Nanobody designs against a GCN5-related N-acetyltransferase

The target, a GCN5-related N-acetyltransferase: MNGFNERHTGAVYRETISSFVKDEDDKTVDGILGEIKWGWLYIEGLWIADDVRGSGLGAKLLQQLEAYALSKGVSNVRLETTSFQALDFYVKQGYTVFGQLPDMPPTFTSYFLKKQTGI

The starting nanobody, numbered sequentially along its chain: QVQLQESGGGLVQAGGSLRLSCAASGRTDSIDIMGWFRQAPGKEREFVAAVTWSDGKTYNADSVKGRFTISRDNAKNTVSLQMNSLKPEDTAVYYCAALVPTDNSFELRRYWGQGTQVTVSS

Here is the predicted structure of the unmutated complex.
Amino acid sequence: MNGFNERHTGAVYRETISSFVKDEDDKTVDGILGEIKWGWLYIEGLWIADDVRGSGLGAKLLQQLEAYALSKGVSNVRLETTSFQALDFYVKQGYTVFGQLPDMPPTFTSYFLKKQTGI
Amino acid sequence: QVQLQESGGGLVQAGGSLRLSCAASGRTDSIDIMGWFRQAPGKEREFVAAVTWSDGKTYNADSVKGRFTISRDNAKNTVSLQMNSLKPEDTAVYYCAALVPTDNSFELRRYWGQGTQVTVSS
Repeated sequence: MNGFNERHTGAVYRETISSFVKDEDDKTVDGILGEIKWGWLYIEGLWIADDVRGSGLGAKLLQQLEAYALSKGVSNVRLETTSFQALDFYVKQGYTVFGQLPDMPPTFTSYFLKKQTGI
Repeated sequence: QVQLQESGGGLVQAGGSLRLSCAASGRTDSIDIMGWFRQAPGKEREFVAAVTWSDGKTYNADSVKGRFTISRDNAKNTVSLQMNSLKPEDTAVYYCAALVPTDNSFELRRYWGQGTQVTVSS
């Protein structure tokens, strides 16, 4: 399937990118995961331990991935979330909501956000 | 590779003030964030305040906003926490923390100090 997509969408540059925080015992405690595909950075997940929330760590991890993607010529970033707290975080980081789906999953609303970096 | 040493804790009356300091030593030229956390007896450790080293942006927990001020001294690799209008619920062990990049792509390490006790009496 990737060969078919490349022929219809051009050559696909793909890269999984992550940034992780390790505590003093070498255990991973926080992190961010993303993928560069079709000229967009997709944020797959951002995990921040409860006791360090609000400390600026999430913004730092997000900025690292955004800066890396920009260094590869990728300035468009997207993500989705069902959490209103995460929605507020991303809006403060310059993301805008461009869509939402009710009951995805049931009783929750999925929000779809985007940002253009490099401006 | 980074060691953190807190100072300035102690016993203080409610309504009083204390100033905590944390000095970083070792490999300190690449610190990303420094800050303070606290843990009261029987409670989970919680965030108090932090400052980003590159641009000086500060972050405060809602419970201390307007009362606590974090500041940095890049030349001395020191972060300080000015604590005003102290309340008994501020009683805790206060821990300094630093977030430092490694040589690996996008790997960061968090370092902790030993903690300093702050006790606020009625």

All structures and outcomes here are model predictions, and none was tested experimentally.

The first step was L99I in the binder's CDR3, where leucine rested against the target's V21 and L57. Predicted binding with L99I held about level. Isoleucine kept L57 but lost V21, while the binder's I33 picked up L57, so a reshaped side chain of the same size seemed only to trade contacts. The starting design remained the parent sequence.

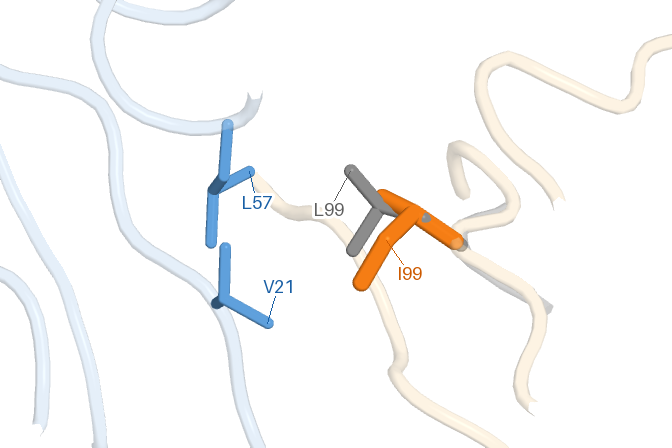
L99I beside target V21 and L57, with the old side chain gray, the new one orange and target residues blue. Each close-up shows one of several predicted models, with close polar atoms joined by dashes; the text follows the consensus of the predictions, so the two can differ.

Next came D32F/R110Q. In CDR1, D32 formed a salt bridge with target K60; in CDR3, R110 touched target V21 and V52, paired with D30 and hydrogen-bonded to K22 backbone to backbone. I'd call the pair a heavy loser for predicted binding, and it was dropped. The complex could not be modelled reliably. Two salt-bridging side chains went at once, so neither swap could be blamed individually.

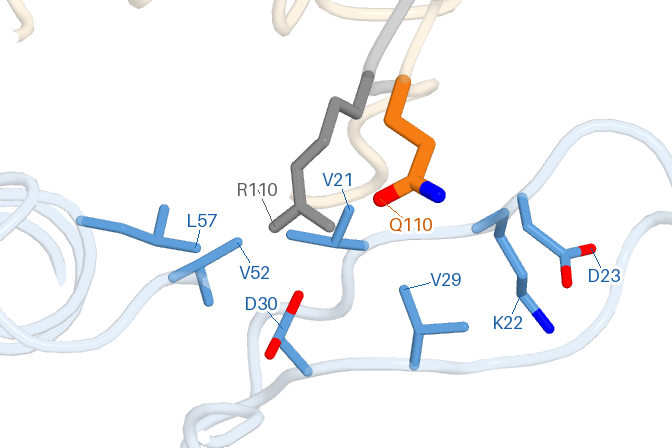
R110Q near target V21, K22, D30 and V52.

Y59R replaced a CDR2 tyrosine lying against target S55 and G56. Relative to the parent sequence, it seemed to leave predicted complex formation unaffected and was not kept. Arginine reached the same two residues, suggesting that this loop had no particular need for an aromatic ring.

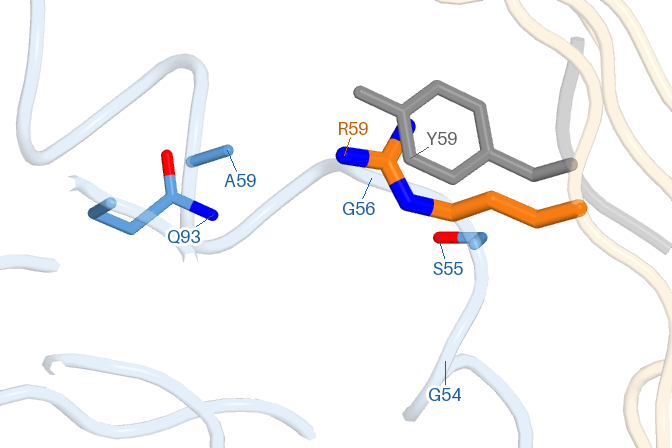
Y59R with target G54, S55 and G56.

F106W enlarged a CDR3 residue that contacted target S19 and Y68 and made backbone hydrogen bonds to S19 and F20. In our computational screen, it was predicted to weaken binding and was discarded. No dependable structure emerged, though the indole may have been too bulky for the space between the target's strand and helix.

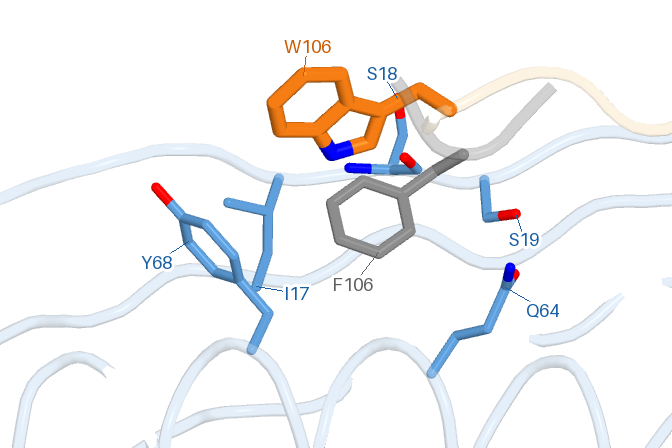
F106W beside target S18, S19, Q64 and Y68.

D32N/R109F changed two charged binder residues: D32, paired with target K60, and R109 in CDR3, paired with target D26. Predicted binding with these swaps worsened sharply, and the parent sequence stood. The binder's position was uncertain, and lost charge pairing could not be separated from the effect of the new ring.

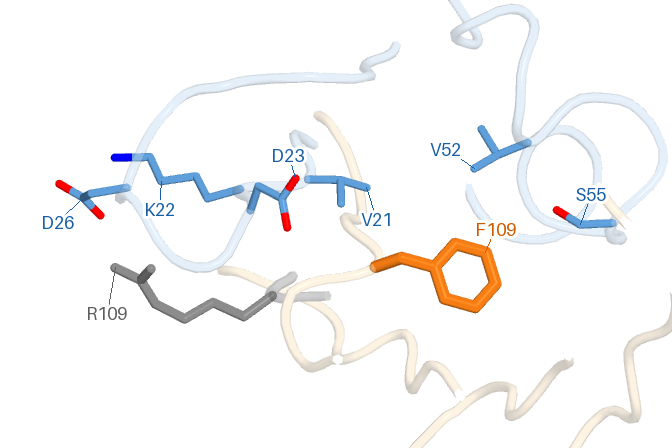
R109F, with the variant laid onto the earlier design's pose, near target K22, D23 and D26.

R109E then changed that arginine alone, reversing the charge opposite target D26. I'd call it a major loser for computed binding, and it was set aside. There was no trustworthy complex to inspect, but an acid here would probably be repelled by D26 and the nearby target D23.

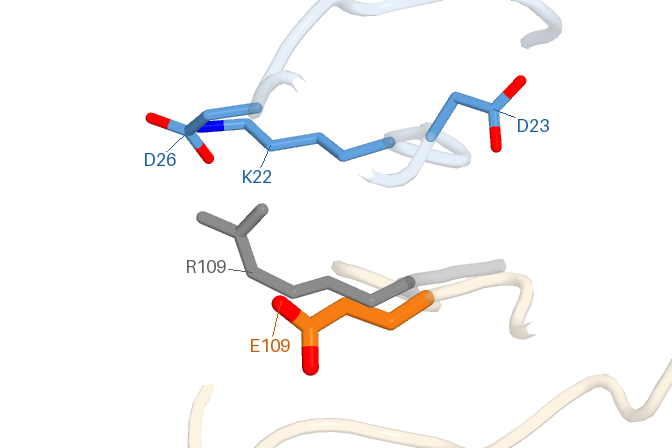
R109E facing target K22, D23 and D26.

E107Q/R109D combined a swap at the CDR3 glutamate resting on target K22 with a shorter acid opposite target D26. Relative to the parent sequence, the pair seemed to strongly disfavor complex formation in the model and was dropped. The placement was again unreliable. Repulsion at 109 was a plausible cause, leaving the effect of E107Q unknown.

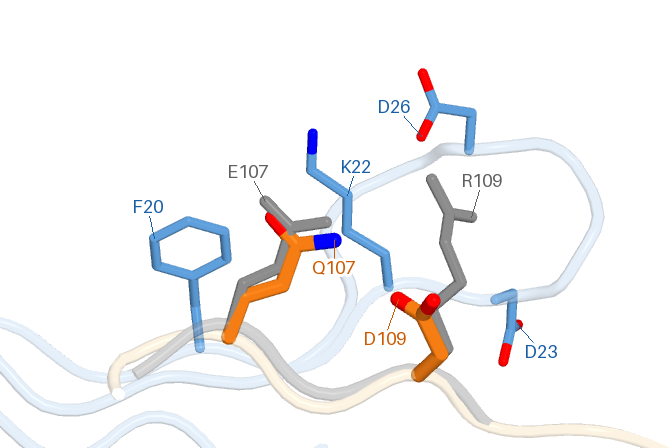
E107Q/R109D near target F20, K22, D23 and D26.

The next step was T52D/F106L. The binder's T52, in CDR2, had no consistent target contact, while F106 lay against target S19 and Y68. In our screen, the pair was predicted to strengthen binding, and it became the parent sequence. The new D52 formed a salt bridge with target K60 as binder D32 gave up its own. L106 preserved the backbone hydrogen bonds and both contacts, and added target S18. A better-placed acid or a better-fitting hydrophobe could explain the gain, but neither was tested alone.

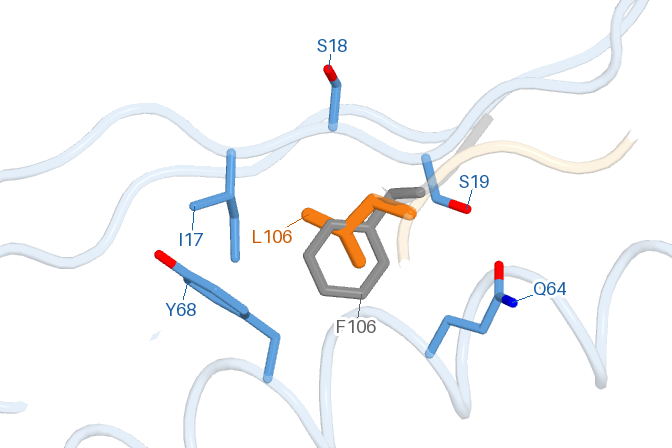
F106L beside target S18, S19, Q64 and Y68.

E107P put proline at the binder position touching target K22. Predicted binding with E107P worsened greatly, so glutamate stayed. No reliable complex was obtained. The neighboring binder residues 106 and 108 paired with the target's strand through their backbones, and proline's constrained ring may have distorted that stretch.

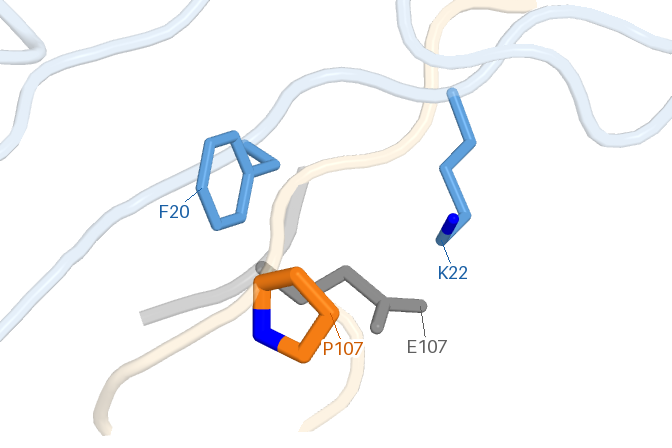
E107P next to target F20 and K22.

R110L removed the binder arginine that touched target V21 and V52, bridged to D30 and bonded to the K22 backbone. I'd call it neutral for predicted binding, and it was not adopted. Leucine kept only the backbone hydrogen bond, which suggested that the main chain mattered more here than the charge.

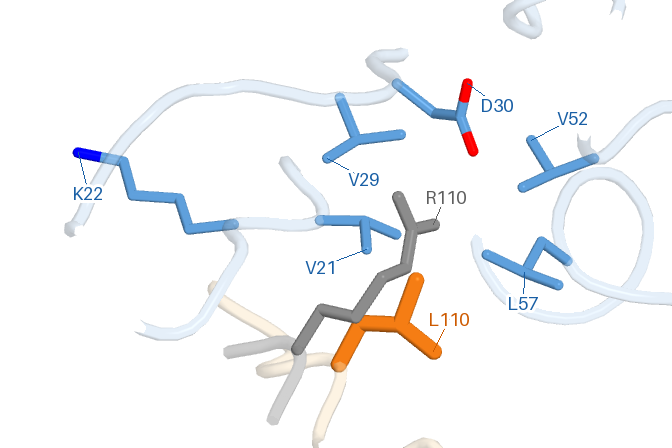
R110L among target V21, K22, D30 and V52.

L108I altered a CDR3 leucine that contacted target V21 and Q64 and formed backbone hydrogen bonds with F20 and K22. Relative to the parent sequence, it seemed to disfavor the modelled complex, so leucine stayed. Isoleucine retained all those contacts, although binder L99 and R110 both lost touch with target V21. Branching close to the backbone may have disturbed the packing around that valine.

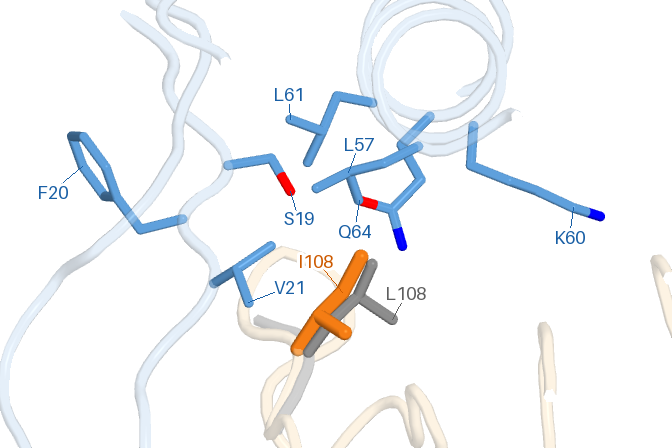
L108I with target F20, V21, L57 and Q64.

L99W placed a much larger side chain where the binder's leucine met target V21 and L57. Our screen predicted that it would strengthen binding substantially, and it joined the parent sequence. Tryptophan kept both contacts and added target V52, while binder I33 gained target L57 and binder L106 gained target L65. The indole probably filled a hydrophobic patch that leucine and isoleucine only partly covered. The gain came even though binder R110 lost its salt bridge to target D30.

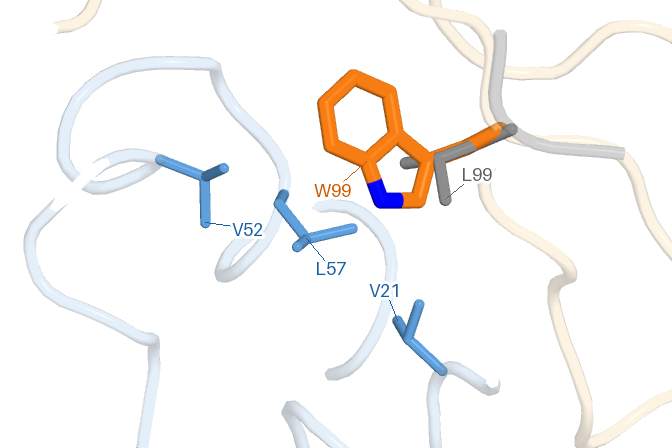
L99W against target V21, V52 and L57.

L108V shortened the binder leucine lying on target V21 and Q64. Predicted binding with L108V worsened, and the swap was discarded. Valine kept V21 and the backbone hydrogen bonds but no longer reached Q64, and binder L106 lost target L65. Since isoleucine had also fallen short, the likelier common problem was branching near the backbone rather than length alone.

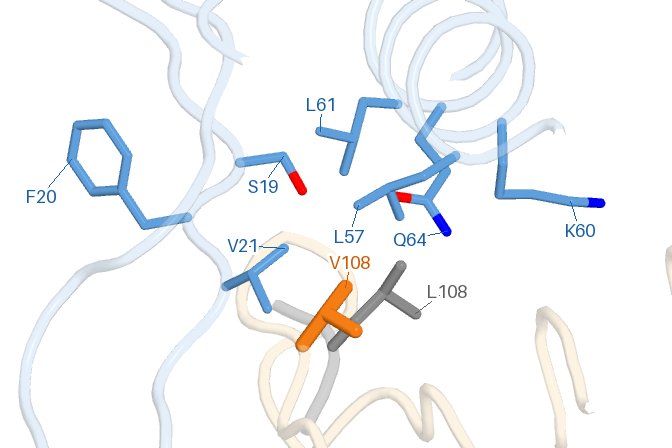
L108V with target F20, V21, L57 and Q64.

Y59N exchanged the binder tyrosine on target S55 and G56 for a small polar residue. I'd call it a winner for predicted binding, and it entered the parent sequence. Asparagine only grazed target G54, S55 and G56, so added contact did not explain the gain. A compact residue may have suited this tight, glycine-rich loop better than either tyrosine or arginine.

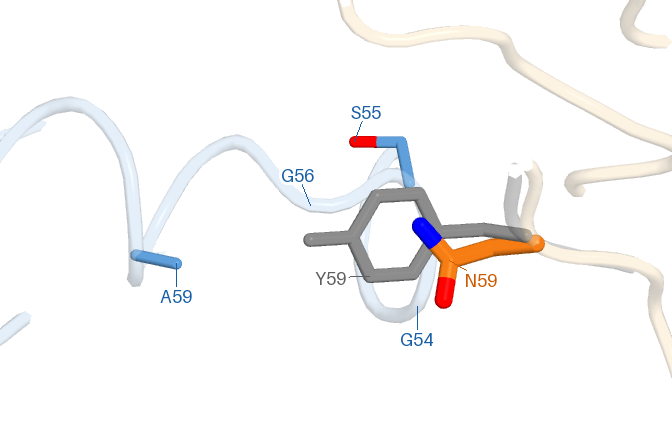
Y59N beside target G54, S55 and G56.

D32A/S105Y changed binder D32, which still touched target K60, and S105 in CDR3, which only brushed target Q64. Relative to the parent sequence, the pair seemed to leave computed complex formation unchanged and was not kept. Alanine still contacted K60, and Y105 made a backbone hydrogen bond to Q64, but binder L106 lost target L65 and binder L108 lost Q64. The gains and losses may have cancelled.

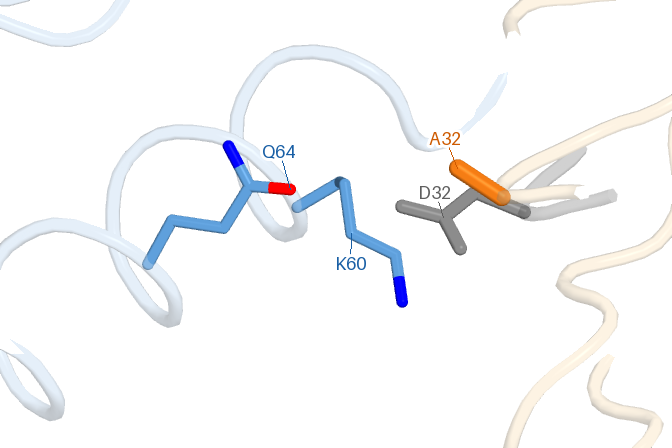
D32A near target K60 and Q64.

D32E/R109L lengthened the binder acid beside target K60 and replaced the arginine that lay on target K22 and paired with D26. In our screen, it was predicted to leave binding about the same, and the parent sequence was retained. E32 formed a salt bridge with K60, while L109 lost the one with D26 and scarcely reached K22. One bridge may have offset the other, or neither may have mattered much in this background.

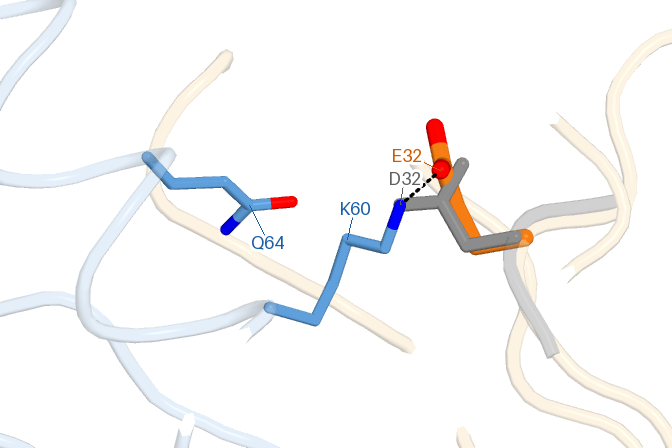
D32E near target K60 and Q64.

R109D, on its own, replaced the same binder arginine at target K22 and D26. Predicted binding with R109D worsened, and arginine stayed. Aspartate made no salt bridge and only grazed K22, and binder L108 lost target Q64. Every design with an acid at 109 had fared worse, whereas leucine was tolerated alongside D32E, pointing to repulsion from the target's acidic loop as the likely cause.

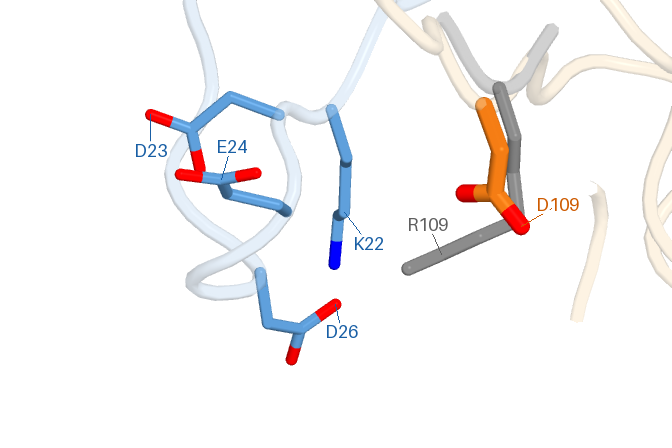
R109D near target K22, D23, E24 and D26.

The best design carried T52D/Y59N/L99W/F106L and was predicted to bind far better than the starting nanobody, with a confidently modelled interface.

Its sequence was: QVQLQESGGGLVQAGGSLRLSCAASGRTDSIDIMGWFRQAPGKEREFVAAVDWSDGKTNNADSVKGRFTISRDNAKNTVSLQMNSLKPEDTAVYYCAAWVPTDNSLELRRYWGQGTQVTVSS

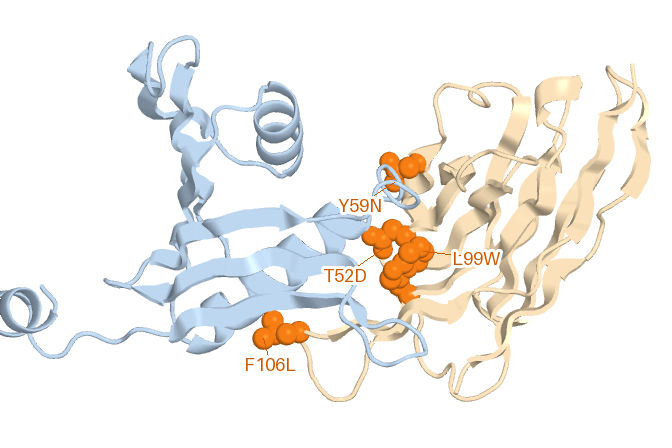
The whole final complex, with the target pale blue, the binder pale orange and side chains that differ from the start as orange spheres.

Overall, the predictions favored a CDR3 that paired with the target's S19 to K22 strand through the backbones of binder positions 106, 108 and 110, with tryptophan at 99 covering target V21, V52 and L57. They favored leucine at 108 and a small polar residue at 59, beside the target's G54 to G56 loop. Aspartate at binder 52, facing target K60, and leucine at 106, against target S19, L65 and Y68, were supported only as a pair. Arginine at 109 suited target D26, while the side chain at 110 looked less critical. The binder's framework contacts, never varied, were F37 on target D51 and V52, R45 paired with D51, and F47 on G54 and S55.

The predictions argued against acids at binder 109, proline at 107, isoleucine or valine at 108 and tryptophan at 106. D32F/R110Q and D32N/R109F, which each removed two salt bridges before the acid at 52 was in place, were also strongly disfavored.